# An antibody Fv against pyridoxamine 5'-phosphate oxidase

Target, pyridoxamine 5'-phosphate oxidase from Mucilaginibacter: MSGHPTTESLKFFRDEINEVKTAMLTTYTADKGFSSRPMGTAEVDEQGDIWFFTSEHSEKASDISVENTVSLTYSDPKNHTYLSIMGEAELVNDKAKMQQLWNPFVKAFFPEGLEDPKLTLLKITPTDAEYWDGNSSSMVVLFNVLKAAVTGKKYDAGRHGKIAF

Starting Fv, heavy-chain and light-chain variable domains: VH: QVQLKQSGPGLVQPSQSLSITCTVSGFSLSLYNVHWVRQSPGKGLEWLGLIKALGRTHYSPAFISRLSISEDNSKSQVFFKMNSLQADDTAIYFCARLKFVGFGRYFDYWGQGTSVTVSS VL: DIVMTQSQKFMSTTVGDRVSITCKASQNIGFYLAWYQQKPGQSPKLLIYSAEVRYTGVPDRFTGSGSGTDFTLTISNMQSEDLADYFCQQYLDRNRFTFGGGTKLEIK

The predicted pose of the binder on its target:
């Protein structure tokens, strides 16, 4: 069944998101263009959906109401792994889910807790993902890519794969 | 219902190997990682290691030279092997499921434990 | 490795009492701490994660607090079924978890 992640690809996807936690979320509108901000991941659930706490009055919430296709990037330079995700965003006002996902880090941004009227959840349903699993520094990867272009040889800059959802 | 069931020998001779199988049900090894932890009177709870996606293993530095963890996702099984056992390896060995919620990383379900004695 | 220290190995208490169990980390671990309960002959059970968040089904008499290097598990209104060993665990270090030595509660 096309569009269905493989067992290993979904596990890798969840593992990398859970290890890194912080993503750059990129939204787009015709009048603003691309806007990016860091987001702390609250959960990657068993279906592969990615959840964040956010404010319904935020710029990202406004952007999503206009265009719900978004990009998420997770970067782990220490382990030379990177994950690029395309998905569809949805604001979800679900108090039970908020309570399930609540943690002390959220309290720093929402001191009124679960009763804060601005508090909401952002759910990203992935449609595509790509990953890079390099075994060296970014300088080595860059040099190897440039070397392949100069010599005409194909160069494998580590593992690269596509995760279909 | 989430369960982790362990099997393996309880009595091991010095310098021999220990093998334990952890069979899981109620969740998929394609979604969750299973870790190994042991508990001994002298050292308490010690994290040993795991196998992740794509065959990646992470072992505690104290055990890296003796430890081999593998899995068979089709059988819902994780295999623990430790070589060159000594008397101070006498312990209860657990497999446990790691869960991530927010920035939390914790073991929400544990196997029943395999009691291992290294006899002289 | 991040060393987790529970200075009290044993604590005596009575039903109805308030008990506080401490755990100290050798470095700042933020809120990356869990508490487990282990009854004799049983596997550990998760009580608290993220230093203060009760796991599903854990009675509200169990409260976690602290951050950084000093953490406390408090049991209010002690019950006889709370007789157990209690362990803290840090998870700041990805996949290199360490545990406290444990505190055994004894009911007089």
């Amino acid at each position: 069944m096309s569009g269905h992640p493989t067992t290993e690809s979904l596990k890798f996807f969840r593992d990398e998101i859970n290890e890194v936690k912080t993503a750059m979320l990129t939204t787009y509108t015709a009048d603003k263009g691309f806007s990016s901000r860091p987001m702390g991941t609250a959960e990657v659930d068993e279906q592969g959906d990615i959840w964040f706490f956010t404010s319904e009055h935020s710029e990202k919430a406004s952007d999503i109401s206009v265009e719900n296709t978004v990009s998420l990037t997770y970067s782990d330079p220490k382990n030379h792994t990177y994950l690029s995700i395309m998905g569809e965003a949805e604001l979800v006002n679900d108090k039970a889910k908020m309570q399930q996902l609540w943690n002390p880090f959220v309290k720093a941004f929402f001191p009124e807790g679960l009763e804060d009227p601005k508090l909401t959840l952002l759910k990203i349903t992935p449609t595509d993902a790509e990953y890079w699993d390099g075994n060296s520094s970014s300088m080595v990867v860059l040099f190897n890519v440039l070397k392949a272009a100069v010599t005409g040889k194909k160069y494998d800059a580590g593992r690269h794969g596509k995760i279909a959802f | 219902q989430v369960q982790l069931k362990q099997s393996g020998p309880g009595l091991v001779q010095p310098s021999q190997s220990l093998s334990i199988t952890c069979t899981v049900s109620g969740f998929s090894l394609s979604l969750y990682n299973v870790h190994w932890v042991r508990q001994s009177p002298g050292k308490g709870l010690e994290w040993l290691g795991l196998i992740k996606a794509l065959g990646r293993t992470h072992y505690s530095p104290a055990f890296i030279s003796r430890l081999s963890i593998s899995e068979d996702n089709s059988k819902s099984q994780v295999f623990f092997k430790m070589n060159s056992l000594q008397a101070d390896d006498t312990a209860i060995y657990f497999c446990a499921r790691l869960k991530f919620v927010g920035f939390g990383r914790y073991f929400d379900y544990w196997g029943q434990g395999t009691s291992v004695t290294v006899s002289s | 490795d991040i060393v987790m220290t529970q200075s009290q190995k044993f604590m005596s208490t009575t039903v109805g009492d308030r008990v506080s169990i401490t755990c100290k980390a050798s470095q700042n671990i933020g809120f990356y701490l869990a508490w487990y309960q282990q009854k004799p002959g049983q596997s550990p059970k998760l009580l608290i994660y993220s230093a203060e968040v009760r796991y599903t089904g854990v009675p509200d008499r169990f409260t976690g607090s602290g951050s950084g290097t000093d953490f406390t598990l408090t049991i209010s209104n002690m019950q006889s079924e709370d007789l157990a060993d209690y362990f803290c665990q840090q998870y700041l270090d990805r996949n290199r978890f360490t545990f406290g030595g444990g505190t055994k509660l004894e009911i007089k």

The site had three parts. An acidic target helix and its adjoining loop, T7 to K21, faced mainly the heavy-chain loops. Target G40 to E43, largely strand, lay beside CDR-H3. A mostly helical patch, target Q100 to K107, offered P104 and F105 to the light chain.

All structures here, and every gain, loss or tie, were computational estimates rather than measurements. Numbering ran sequentially along each chain, not by an antibody scheme. Each trial mutated the current lead, initially the starting design.

## CDR-H1, CDR-H2 and the acidic helix

Trial 1 combined heavy-chain L54N with light-chain N95Y. With both in place, the binder was predicted to underperform the current lead by a wide margin. Heavy-chain L54 had rested against target F12, its backbone hydrogen-bonded to target E8, while light-chain N95 only grazed target E19. The variant could not be placed reliably. A polar amide was plausibly a poor partner for the phenyl ring, but the two mutations were not separated.

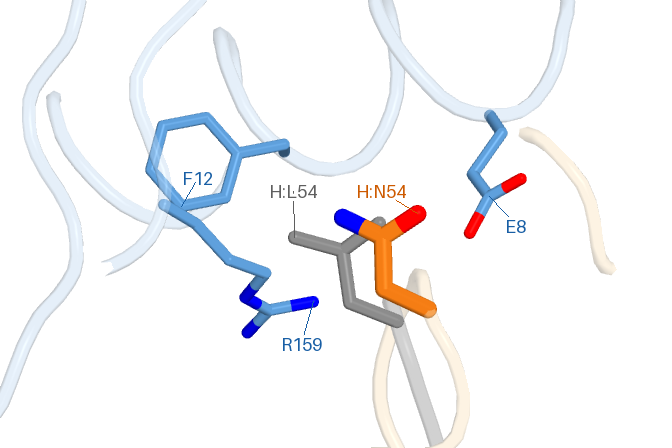
Heavy-chain L54N, with the old side chain in gray, the new one in orange, and target E8, F12 and R159 in blue. In every panel, a dashed line is a polar contact in that particular model; the discussion ignores those that don't recur across predictions.

Trial 2 made heavy-chain L29F. Computed binding came out weaker than for the current lead. The leucine had engaged target K11 through a backbone hydrogen bond, and the variant gave no dependable pose. Since phenylalanine offers the same backbone, the larger ring may instead have disturbed the shape of CDR-H1.

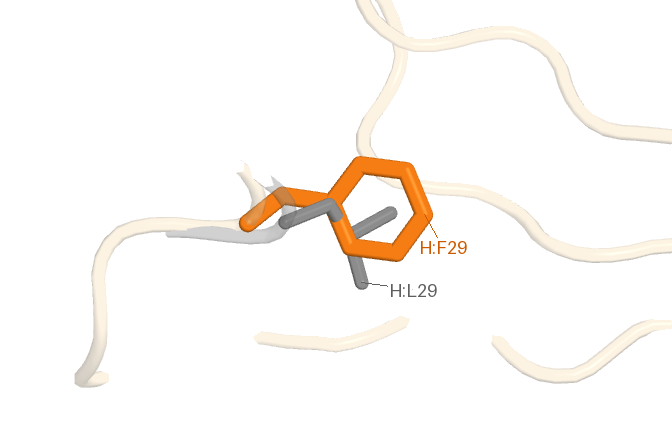
Heavy-chain L29F, with no target residue near enough to draw.

Trial 3 paired heavy-chain L29E and I51W. Placed in the current lead, they seemed highly unfavorable to predicted binding. Both original residues had met target K11, heavy-chain L29 by its backbone and I51 only faintly, and the new binding mode was uncertain. A charge at a probably inward-facing position, or a bulky indole at the base of CDR-H2, could each have distorted the loops.

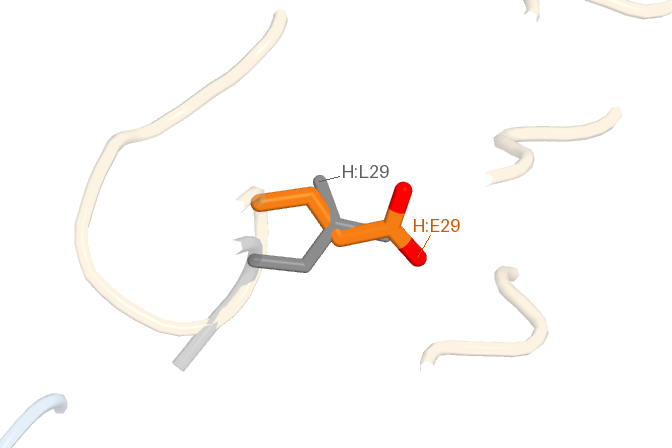
Heavy-chain L29E, with no target residue within drawing range.

## CDR-L2 and the proline patch

Trial 4 made light-chain E52W. Relative to the current lead, it was expected to bind far worse. The glutamate had lain against target P104 and formed a salt bridge with target K107. No trustworthy pose emerged, but tryptophan could not have kept that charge pair and may have been too large. The starting design remained the current lead.

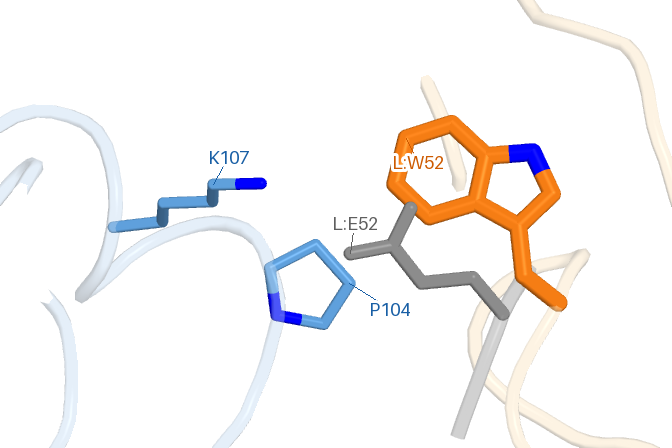
Light-chain E52W beside target P104 and K107.

## Along the helix and onto the strand

Trial 5 combined heavy-chain L54Y with light-chain R94L. With these in place, the binder outperformed the current lead in the predictions, and both were carried forward. Heavy-chain Y54 kept the backbone hydrogen bond to target E8 and the contact with F12, while adding packing against E8 and a hydrogen bond to the target S9 backbone. Tyrosine seemed suited to a surface offering both a ring and a polar group. Light-chain L94 still leaned on target E19, but gave up the arginine's hydrogen bond to that backbone and its salt bridge with target D76. Neither mutation could be credited alone.

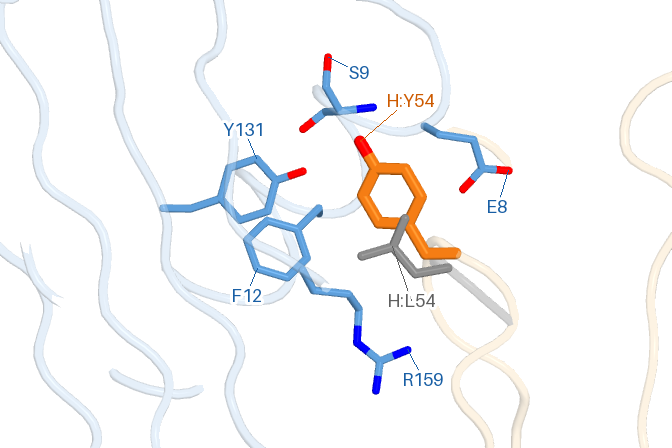
Heavy-chain L54Y among target E8, S9, F12, Y131 and R159.

Trial 6 introduced heavy-chain F100Y and V101L. Modelled binding came out stronger than for the current lead, and both were kept. Heavy-chain Y100 sat against target N18 as the phenylalanine had. Heavy-chain V101 had only brushed target A42, whereas leucine reached target E43 and L101. The longer side chain may have filled a gap, although its share of the gain was not isolated.

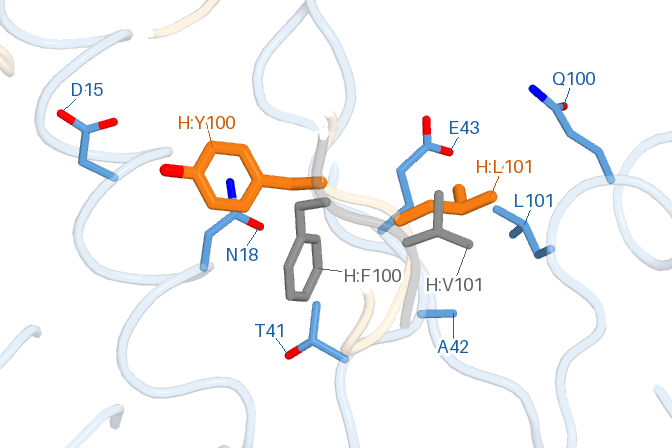
Heavy-chain V101L and F100Y, with target residues including N18, A42, E43 and L101.

Trial 7 made heavy-chain K52D. In the current lead, this appeared strongly unfavorable to predicted binding. The lysine had lain against target D15 and formed a salt bridge with target E19. The variant's pose was unreliable, but charge reversal probably replaced attraction with repulsion between carboxylates.

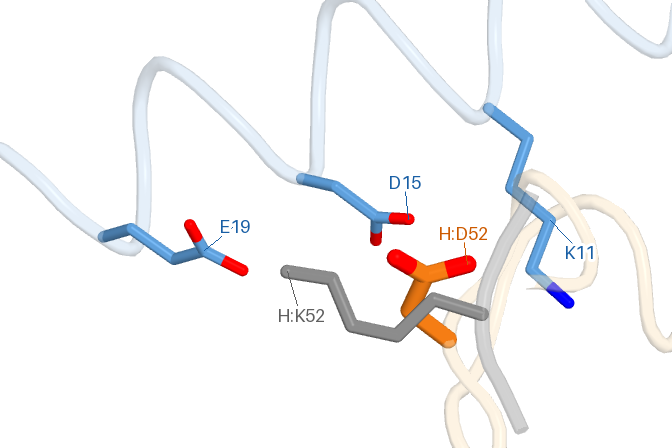
Heavy-chain K52D laid onto the earlier design's pose, with target K11, D15 and E19.

Trial 8 made heavy-chain Y54V. Relative to the current lead, it was predicted to bind worse. Valine merely skimmed target E8 and F12, and the hydrogen bonds to target E8 and S9 disappeared. Hydrophobicity alone was apparently insufficient: taken with the leucine, asparagine and tyrosine variants, this suggested a need for both reach and nonpolar surface.

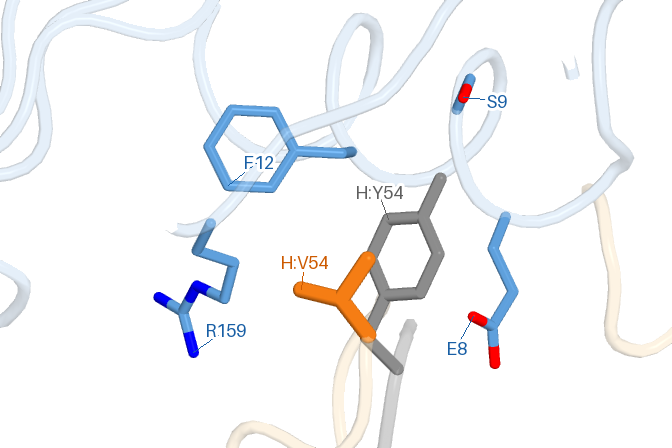
Heavy-chain Y54V with target E8, S9, F12 and R159.

## CDR-H3 and its neighbors

Trial 9 paired heavy-chain I51G and F103P. With both in place, the modelled binder underperformed the current lead. Heavy-chain F103 had packed against target G40 and F105, whereas proline scarcely reached target N103. Glycine lost the isoleucine's faint contact with target K11. Elsewhere, heavy-chain L31 gained packing with target R14, and heavy-chain E71 no longer sat near the like-charged target E8. Losing the aromatic ring was a likely cost, though either mutation could also have altered a loop's conformation.

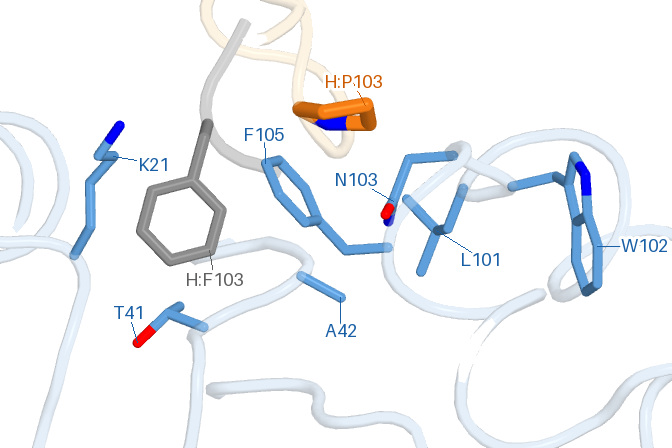
Heavy-chain F103P, with target residues including T41, A42, N103 and F105.

Trial 10 combined heavy-chain R105D with light-chain N95Y. Predicted binding came out stronger than for the current lead, and both were adopted. The arginine had contacted target N18 and hydrogen-bonded to its backbone, but held a positive charge near target K21. Aspartate traded those contacts for a salt bridge with that lysine. Light-chain Y95 packed against and hydrogen-bonded to target E19, where asparagine had made no lasting contact. Heavy-chain L101 meanwhile lost its packing with target L101.

Light-chain N95Y had also appeared in trial 1, so suspicion for that loss fell more on heavy-chain L54N, although the backgrounds differed.

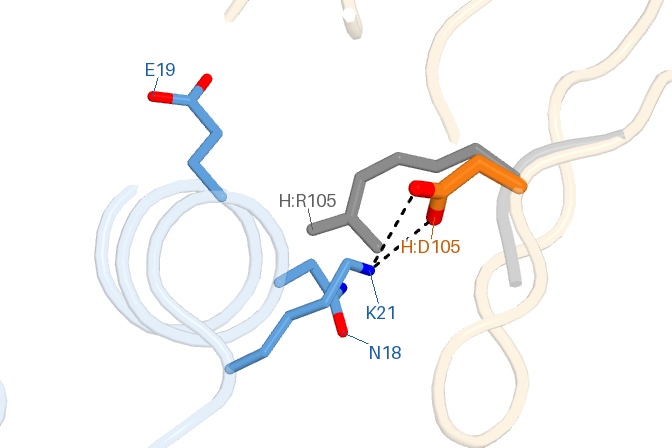
Heavy-chain R105D with target N18, E19 and K21.

## The rim of the interface

Trial 11 made heavy-chain G55S. It seemed inconsequential for computed binding, and the current lead stood. Glycine had made no steady contact, and serine only grazed target E8, while heavy-chain L101 regained its contact with target L101. The position apparently tolerated a small side chain without profiting from it.

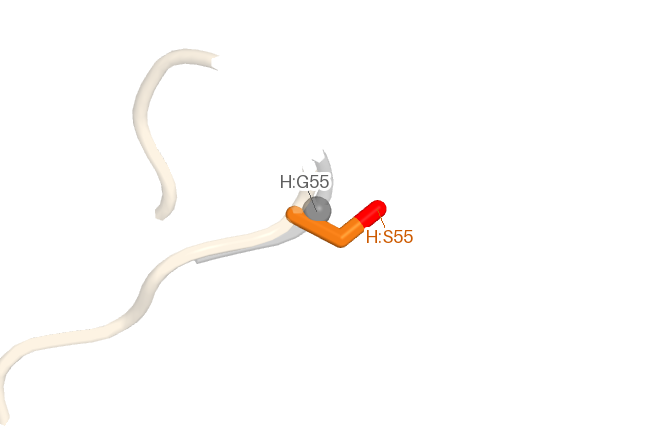
Heavy-chain G55S, with no target residue close enough to show.

Trial 12 paired heavy-chain L29I with light-chain S50M. Relative to the current lead, the variant was expected to bind about the same, and it was not kept. Isoleucine preserved the backbone hydrogen bond to target K11, and methionine added target N103 to the serine's contact with P104. Heavy-chain K52 and L101 gained packing with target D15 and L101, respectively. However, the heavy-chain A53 backbone lost its hydrogen bond to target D15, and light-chain E52 lost its salt bridge with target K107. Gains and losses may have cancelled.

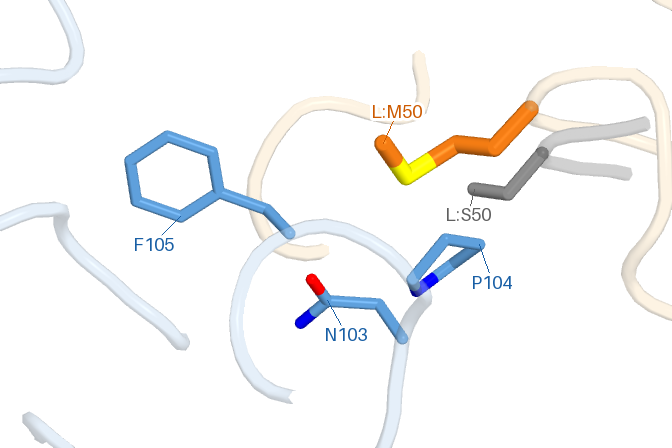
Light-chain S50M with target N103, P104 and F105.

## The aromatic residues of CDR-H3

Trial 13 made heavy-chain Y106F. With it in place, the binder was predicted to outperform the current lead, which it replaced. Neither ring touched the target steadily, so direct contacts did not explain the result. Nearby, heavy-chain Y100 gained packing with target K21 and a hydrogen bond to the target T41 backbone, and heavy-chain L101 settled against target E43. Removing the hydroxyl may have let the loop seat better.

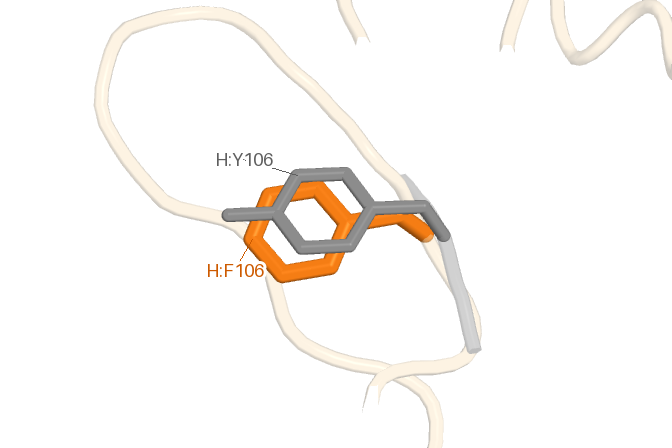
Heavy-chain Y106F, with no target residue near enough to appear.

Trial 14 made heavy-chain F103Y. Computed binding came out about equal to the current lead, so phenylalanine stayed. Both rings nestled among target G40, T41, A42, F53, N103, F105 and V106. Tyrosine added a hydrogen bond to the target G40 backbone, which perhaps only repaid the cost of stripping water from its hydroxyl.

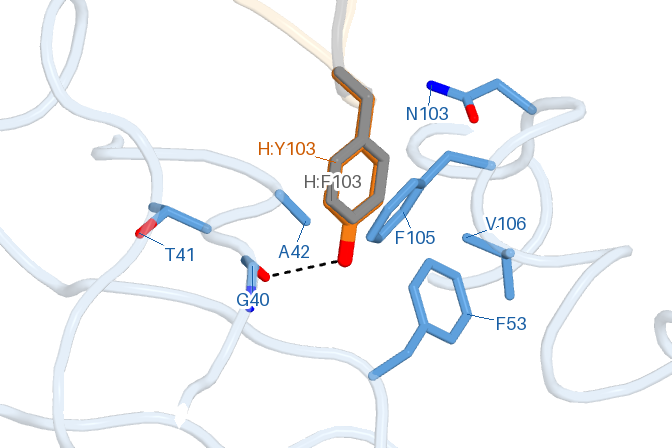
Heavy-chain F103Y among target G40, T41, A42, F53, N103, F105 and V106.

## The whole interface

The best design came from trial 13. It carried heavy-chain L54Y, F100Y, V101L, R105D and Y106F with light-chain R94L and N95Y. Its interface was confidently modelled, and it was predicted to bind far better than the start.

Its sequence: VH: QVQLKQSGPGLVQPSQSLSITCTVSGFSLSLYNVHWVRQSPGKGLEWLGLIKAYGRTHYSPAFISRLSISEDNSKSQVFFKMNSLQADDTAIYFCARLKYLGFGDFFDYWGQGTSVTVSS VL: DIVMTQSQKFMSTTVGDRVSITCKASQNIGFYLAWYQQKPGQSPKLLIYSAEVRYTGVPDRFTGSGSGTDFTLTISNMQSEDLADYFCQQYLDLYRFTFGGGTKLEIK

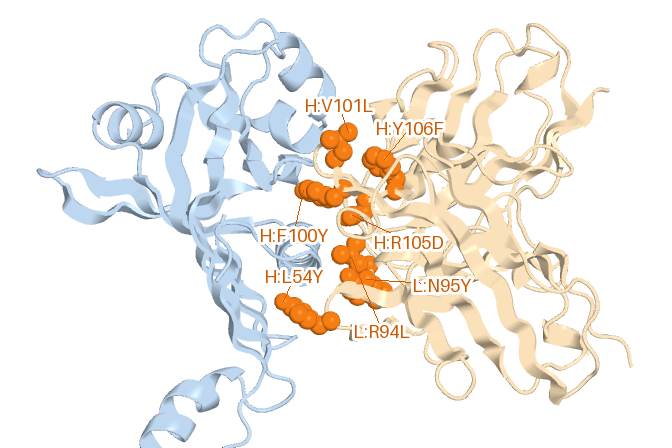
The final complex, with the target in pale blue, the binder in pale orange, and side chains that differ from the start as orange spheres.

The predictions favored two aromatic anchors: tyrosine at heavy-chain 54 against target E8, S9 and F12, and phenylalanine or tyrosine at heavy-chain 103 between the target's strand and F105. They also favored complementary charges, with heavy-chain K52 facing target E19, heavy-chain D105 facing target K21, and light-chain E52 facing target K107. In support, they preferred leucine or isoleucine at heavy-chain 29 and phenylalanine at heavy-chain 106. Heavy-chain Y100, L101 and D105 and light-chain L94 and Y95 earned their places only within pairs.

The changes to avoid, by these predictions, were reversing the charge at heavy-chain 52, trading light-chain E52 for a bulky ring, shortening heavy-chain 54, and putting an aromatic at heavy-chain 29. Paired mutations also cast doubt on glutamate at heavy-chain 29, drastic size changes at heavy-chain 51, and proline at heavy-chain 103.